The target is the Ty3 transposon capsid-like protein domain-containing protein from Gossypium, possibly a single domain of it.

Target sequence: MYARGIREHFGTDSFIDPMTELVILKQHGSVDQFHDGFLSLLNLLNLPEQHALSIFISNLKTEIGQYLKLFKPQTLVEGYNLARQVKNIVLGQVKKGFTVGSASSSS

Starting minibinder: SEEEELEAEEERLELEIRILRQGIKLSRQFYRENLRRLRRGDPRARRRLPEIKESIRDAKRLIRRLKRRLRRVRRRRRAQ

Predicted starting complex, target first:
């Protein structure tokens, strides 16, 4: 059926378990907003950090996440720091109307 | 136009190299932090050190390839 003990606190209309919400949470805005939302859901779970990190990296915007896959951070703190640095560099470039991920041609 | 395409390619390559350099800088910081943890007896740091070095090597290889492409793009732009 459904988990009645969890319902009291996540609103009245519908409830999705925190693991499902974590997996589907994507970065649509800032890295900071994504990270805050991610941590809020993660705090409701007992998930090993390596699994949480894999989900975090996968759900970033591609132009940021590709660099985390290269540098292979091993903690959420390291991953977040990397993602922020990539975002900061990309924001400096947005003033020119240029996006990072569209033309990466690594081999 | 080809001039606009070459300009965009040059800017993109420069940006990618900047991002990779910053990633290497952060990875060196992570390396130093893990070296200190290893000296204090944290066994998880032992495995992390070679992984960090490998990622730095991979990033440096990519920078070298991007720099070669950047030189080619710059030469073509000057020829126009």
């Amino acid at each position: 059926m459904y988990a009645r003990g969890i319902r009291e606190h996540f609103g009245t209309d519908s409830f999705i378990d925190p693991m499902t919400e974590l997996v589907i949470l994507k970065q649509h805005g800032s890295v900071d907003q994504f990270h805050d939302g991610f941590l809020s859901l993660l705090n409701l779970l007992n998930l090993p950090e390596q699994h949480a990190l894999s989900i975090f990296i996968s759900n970033l915007k591609t132009e940021i996440g590709q660099y985390l896959k290269l540098f292979k951070p091993q903690t959420l703190v390291e991953g977040y720091n990397l993602a922020r640095q990539v975002k900061n560099i990309v924001l400096g470039q947005v003033k020119k109307g240029f996006t990072v991920g569209s033309a990466s041609s690594s081999s | 136009s080809e001039e606009e395409e070459l300009e965009a390619e040059e800017e993109r390559l420069e940006l990618e190299i900047r991002i990779l350099r910053q990633g290497i800088k952060l990875s060196r910081q992570f390396y130093r932090e893990n070296l200190r943890r290893l000296r204090r007896g944290d066994p998880r740091a032992r495995r992390r050190l070679p992984e960090i070095k490998e990622s730095i090597r991979d990033a440096k290889r990519l920078i070298r390839r991007l720099k070669r492409r950047l030189r080619r793009v710059r030469r073509r732009r000057r020829a126009q």

All structures and outcomes here are computed: a score for the predicted interface, rather than an experiment, settles each comparison.

## Candidate 1

What does Leu15→Val + Glu16→Asp, shortening two side chains in the binder's first helix, do?

Result: It ranks lower than the starting design, which remains the baseline. Leu15 rests against the target's Ile89, Gln93 and Val100, whereas valine keeps only Gln93. Asp16 gains a hydrogen bond to target Tyr67, apparently too little to repay the lost packing.

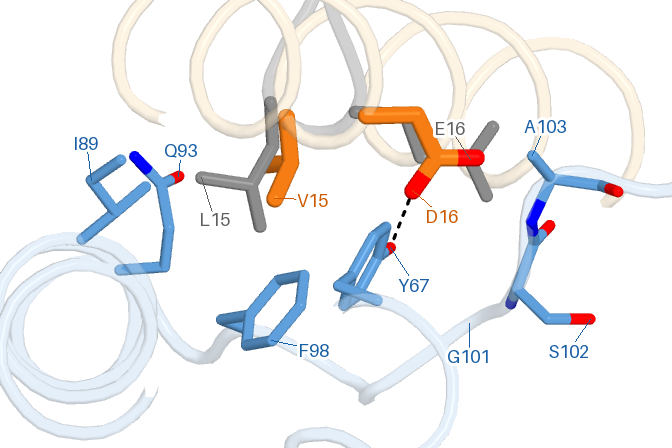
Leu15→Val + Glu16→Asp near target Tyr67, Ile89 and Gln93, with old side chains gray, new ones orange and target residues blue. Throughout, dashed lines are the polar contacts of just the one model drawn; some don't hold up in repeat predictions, and the text doesn't count them.

## Candidate 2

How does Gly23→Pro + Arg48→His, one substitution in each helix, fare?

Result: Computed binding drops sharply, and the binder cannot be placed reliably. In the baseline, Arg48 lies against target Gln74 and forms a salt bridge with Glu78. Mostly uncharged histidine would likely forfeit that bridge, while proline may distort the first helix.

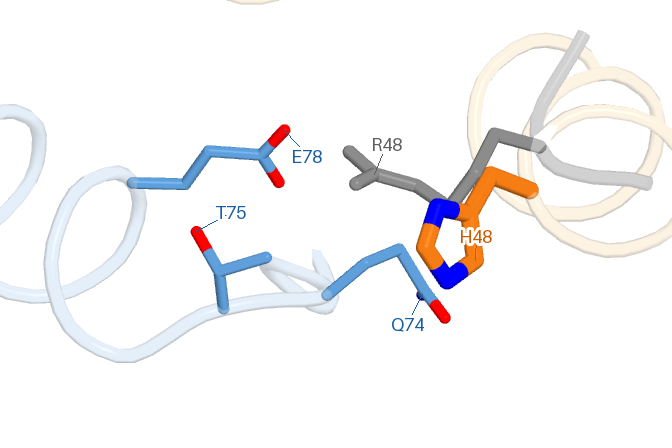
Arg48→His beside target Gln74, Thr75 and Glu78.

## Candidate 3

What about Gly23→Ala + Asp58→Glu, which adds a carbon to each helix?

Result: This is a poorer predicted binder. Gly23 only grazes target Phe71 and Leu82, while alanine presses on Phe71. Binder position 58 brushes target Leu70 either way. Glycine may leave room that the Phe71 ring needs, though the two effects are not separated.

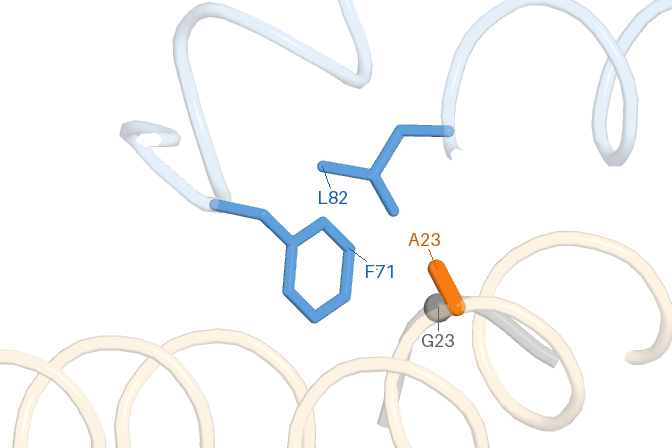
Gly23→Ala with target Phe71 and Leu82.

## Candidate 4

What happens when Ala59→Phe + Leu62→Trp puts two aromatic side chains on the second helix?

Result: The candidate ranks far lower, with no dependable binding arrangement. Ala59 normally sits against target Phe71, and Leu62 skims Leu70. Together, the larger replacements may overcrowd this patch.

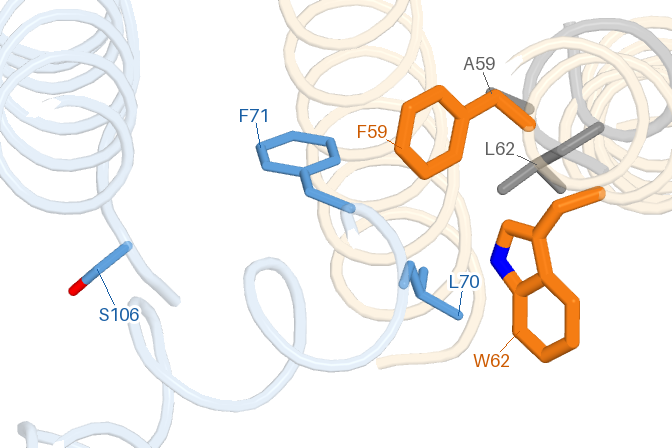
Ala59→Phe + Leu62→Trp near target Leu70 and Phe71.

## Candidate 5

How does Leu20→Ala + Asn34→Leu, both in the first helix, compare?

Result: It is predicted to impair binding severely, leaving the binder's placement uncertain. Baseline Leu20 packs against target Tyr67 and Phe71, whereas Asn34 hardly reaches target Glu78. Losing leucine's hydrophobic cover over those rings seems the likelier cause.

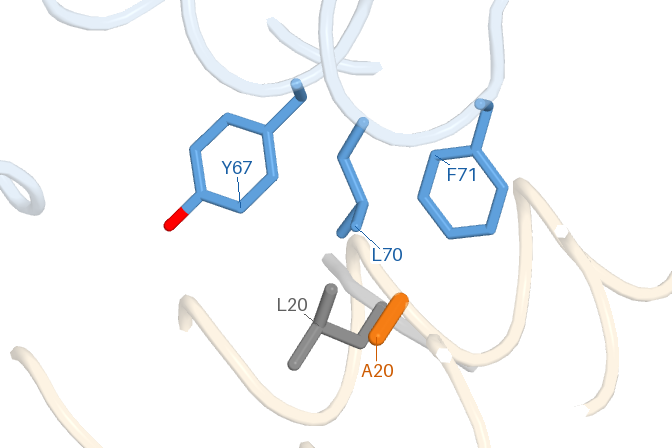
Leu20→Ala beside target Tyr67, Leu70 and Phe71.

## Candidate 6

What follows from Arg12→Pro + Leu66→Asp, in the first and second helices respectively?

Result: Computed binding goes up, and this becomes the baseline. Arg12's packing against target Phe98 and Ala103 disappears, and neither new residue touches the target consistently. Elsewhere, binder Glu16 gains packing and a hydrogen bond with target Tyr67, and binder Leu62 settles against target Leu70. The benefit may be an indirect change in fit, attributable to neither substitution alone.

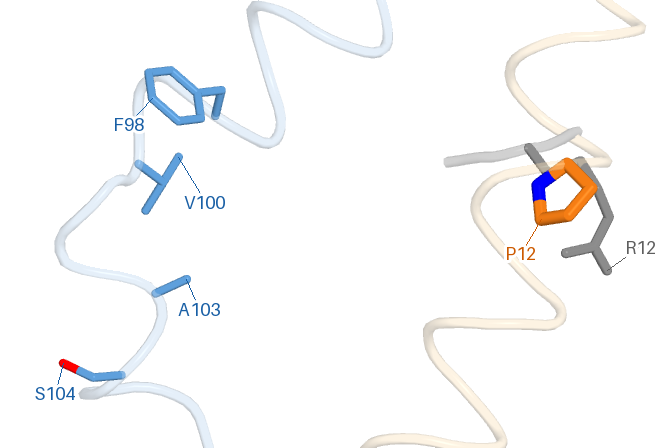
Arg12→Pro with target Phe98, Val100 and Ala103.

## Candidate 7

Where does Glu11→Leu + Arg18→Glu, altering two charges on the first helix, rank?

Result: It is inferior by the score. Arg18's hydrogen bond to target Gln93 gives way to Glu18 packing against Ile89. Leu11 brushes target Gln93, where Glu11 has no lasting contact. These contacts do not establish which substitution is responsible.

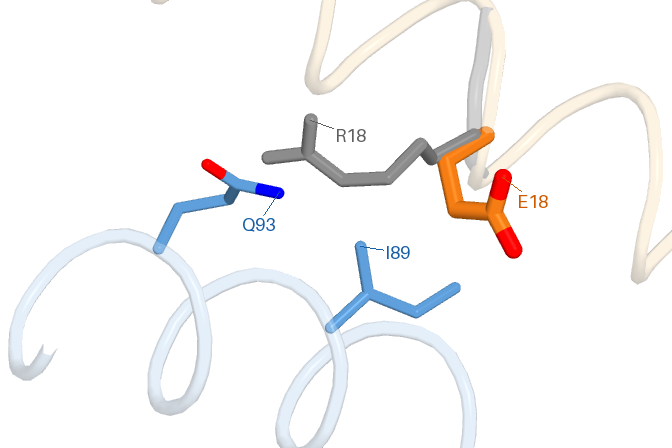
Arg18→Glu near target Ile89 and Gln93.

## Candidate 8

What if Glu16→Phe + Ser55→Trp makes a polar residue on each helix aromatic?

Result: This is a much poorer predicted binder, without a trustworthy pose. In the baseline, Glu16 hydrogen-bonds to target Tyr67, while Ser55 bonds to the backbone of target Leu70 and nestles against Phe71. Both bonds are probably lost, and tryptophan may not fit serine's space.

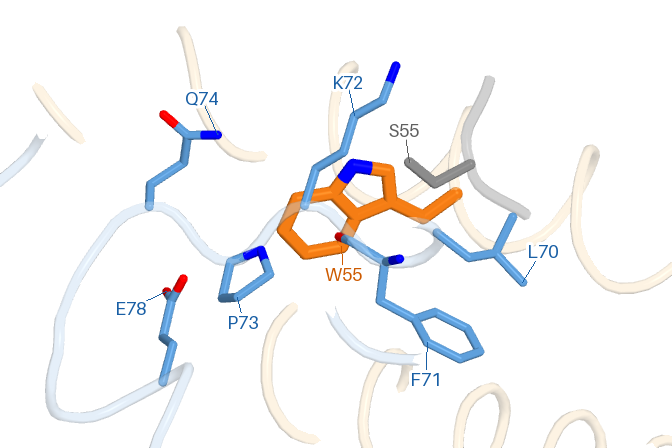
Ser55→Trp among target Leu70, Phe71, Lys72 and Pro73.

## Candidate 9

What is the effect of Leu15→Gln + Ile19→Trp, one turn apart on the first helix?

Result: Computed binding falls steeply. Leu15 meets target Ile89, Val90 and Gln93, but polar Gln15 holds no steady contact. Trp19 retains Ile19's packing against target Val86 and Ile89 and adds backbone-mediated hydrogen bonds with Tyr67 and Gln85. However, the binder shifts, perhaps to accommodate the ring: its Glu16 and Gln22 lose their hydrogen bonds, and its Leu20 leaves target Tyr67.

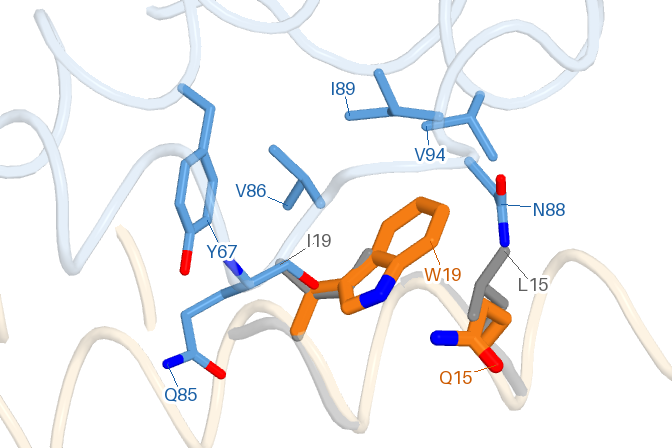
Leu15→Gln + Ile19→Trp near target Tyr67, Gln85, Val86 and Ile89, with the old binder overlaid on the new pose.

## Candidate 10

How does the design respond to Ser27→Asp + Ser55→Gly, replacing a serine in each helix?

Result: It ranks far below the baseline, and no reliable pose emerges. Glycine removes the hydroxyl that bonds to target Leu70's backbone and may loosen the helix. Ser27 lightly touches target Phe71, a nonpolar neighbor that probably suits charged aspartate poorly.

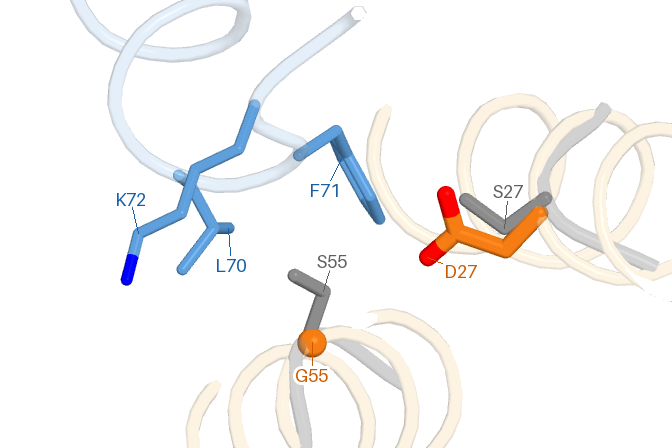
Ser27→Asp + Ser55→Gly overlaid on the earlier pose, beside target Leu70, Phe71 and Lys72.

## Candidate 11

What does Gln22→Val + Phe30→Trp do on the first helix?

Result: It is predicted to improve binding and becomes the baseline. Phe30 packs only against target Glu78, while the broader tryptophan also reaches Phe71 and Pro73. Val22 keeps packing against target Gln85 and Ile89 but gives up the hydrogen bond to Gln85. Binder Leu26 also leaves Gln85, and Arg48 loses a bond to target Lys72's backbone. The wider aromatic contact plausibly outweighs these losses, although valine may contribute too.

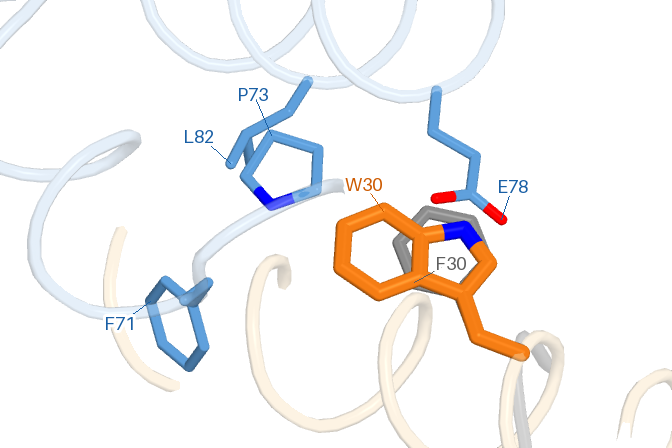
Phe30→Trp with target Phe71, Pro73, Glu78 and Leu82.

## Candidate 12

How do neighboring phenylalanines on the second helix, Asp58→Phe + Ala59→Phe, fare?

Result: Computed binding goes down. Both rings pack against target Leu70, which Asp58 only skims, and Phe59 keeps alanine's contact with target Phe71. Yet binder Glu16 and Leu20 lose their hold on target Tyr67, suggesting that bulk on one helix disturbs the other's fit.

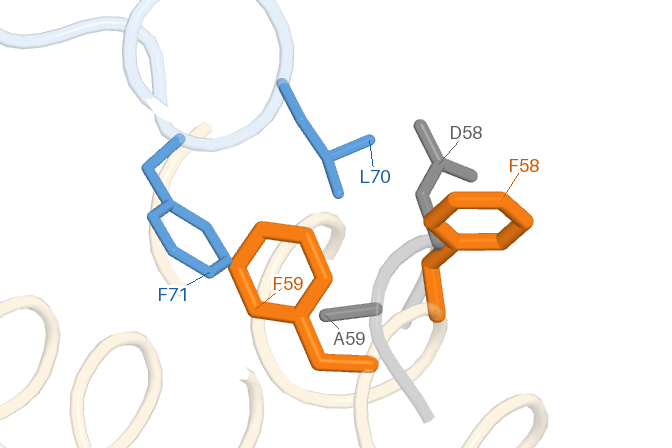
Asp58→Phe + Ala59→Phe beside target Leu70 and Phe71.

## Candidate 13

What happens when Arg18→Glu + Arg69→Gln removes an arginine from each helix?

Result: The ranking is about the same, so the baseline stays. Glu18 keeps the packing against target Ile89 but loses the Gln93 hydrogen bond, and binder position 69 has no steady contact either way. That bond looks dispensable, so candidate 7's decline may reflect Leu11 or its different baseline.

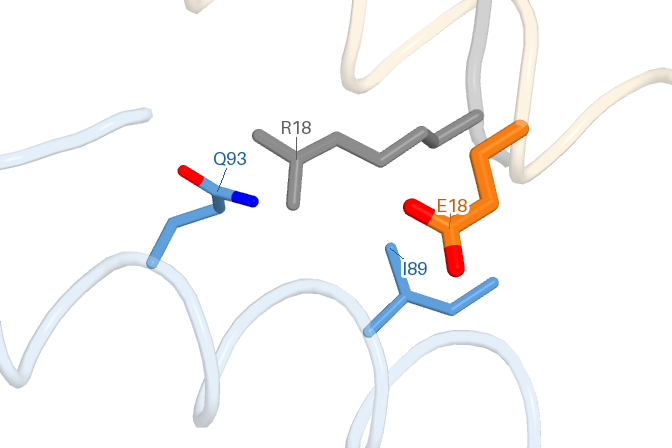
Arg18→Glu alongside target Ile89 and Gln93.

## Candidate 14

Where does Arg18→Asp + Ile19→Leu, adjacent in the first helix, land?

Result: It is roughly level with the baseline and is not kept. Like isoleucine, Leu19 contacts target Tyr67, Val86 and Ile89, suggesting that a similarly sized hydrophobe suffices. Asp18 only grazes target Ile89, and binder Glu16 loses target Tyr67, at no evident net cost.

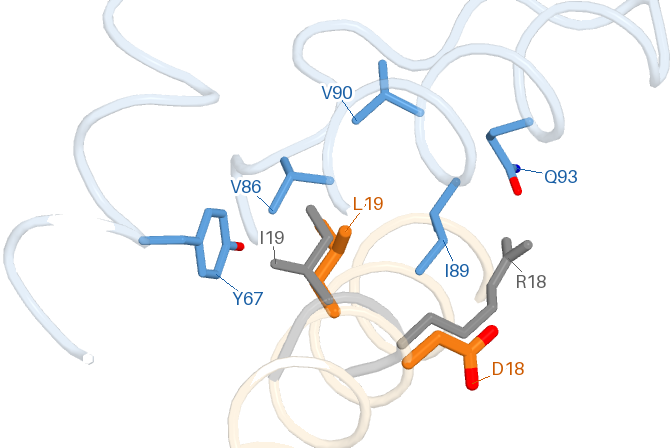
Arg18→Asp + Ile19→Leu near target Tyr67, Val86, Ile89 and Gln93.

## Candidate 15

What comes of the first-helix pair Glu11→His + Arg18→Leu?

Result: Computed binding hardly moves, and the baseline stands. His11 trades glutamate's glancing contact with target Gln93 for packing against Phe98. Leu18 cannot hydrogen-bond to target Gln93 and scarcely reaches Ile89. The effects may cancel, or both may be small.

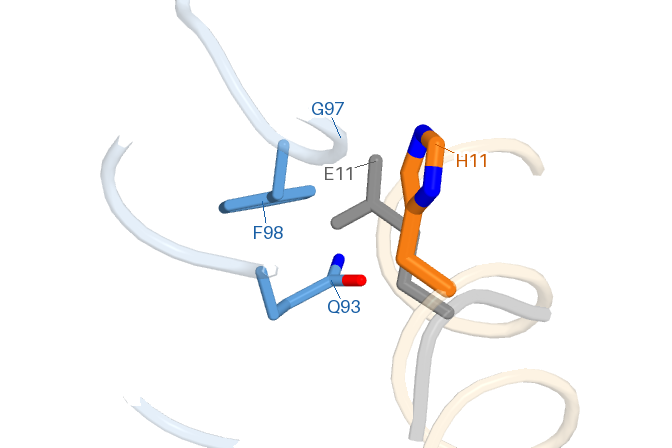
Glu11→His with target Gln93, Gly97 and Phe98.

## Candidate 16

What if Arg18→Trp + Arg48→Ile swaps a charge for a hydrophobic side chain on each helix?

Result: It is about equal by the score and is not carried forward. Trp18 still lies against target Ile89, and Ile48 against target Gln74. The Gln93 hydrogen bond and Glu78 salt bridge are gone, so packing may be enough here. In hindsight, proline is the likelier cause of candidate 2's drop.

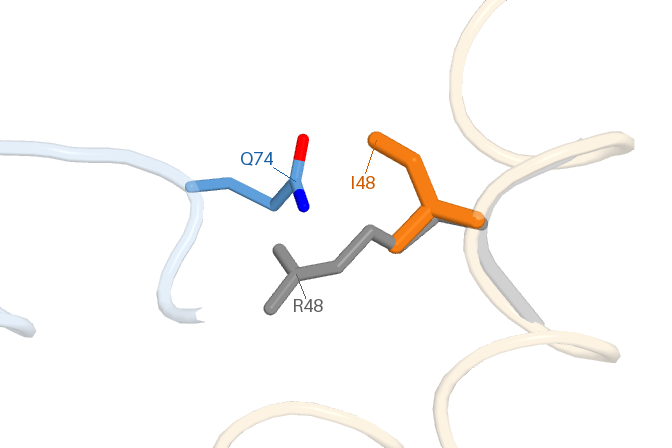
Arg48→Ile beside target Gln74, with the old binder overlaid on the new pose.

## What the predictions favor

The best design is candidate 11, carrying Arg12→Pro + Gln22→Val + Phe30→Trp + Leu66→Asp. It ranks far above the start, and its interface is confidently predicted.

Final sequence: SEEEELEAEEEPLELEIRILRVGIKLSRQWYRENLRRLRRGDPRARRRLPEIKESIRDAKRLIRRDKRRLRRVRRRRRAQ

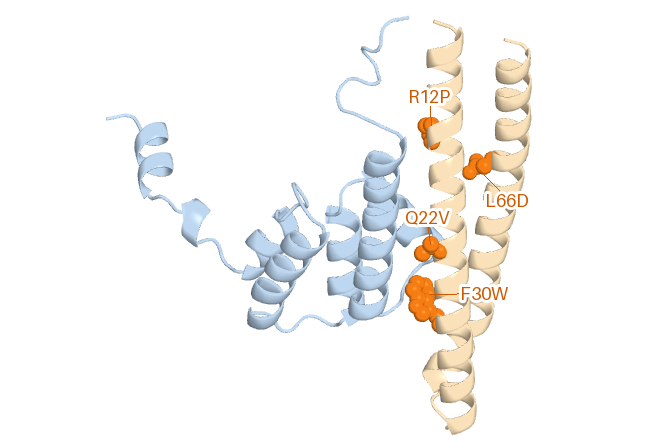
The final complex, with the target pale blue, the binder pale orange and side chains that differ from the start as orange spheres.

The predictions favor close hydrophobic packing over the target's Tyr67, Leu70, Phe71, Val86 and Ile89. On the binder's first helix, that means leucine at 15 and 20, and isoleucine or leucine at 19. Trp30, favored together with Val22, spreads over target Phe71, Pro73 and Glu78, while binder Leu26 covers target Leu82.

Other binder positions near target Phe71 appear to need small residues: Gly23, Ala59 and Ser55, whose hydroxyl reaches the target backbone. Binder Leu62 adds packing against target Leu70. The polar bonds from binder Glu16, Arg18 and Arg48 seem more negotiable, with position 18 especially tolerant.

Because every substitution comes paired, these preferences are inferences. They argue against trimming the binder's Leu15 or Leu20, putting proline at 23 or aspartate at 27, and crowding positions 19, 55, 58, 59 or 62 with large rings, whose new contacts can come at the expense of existing ones.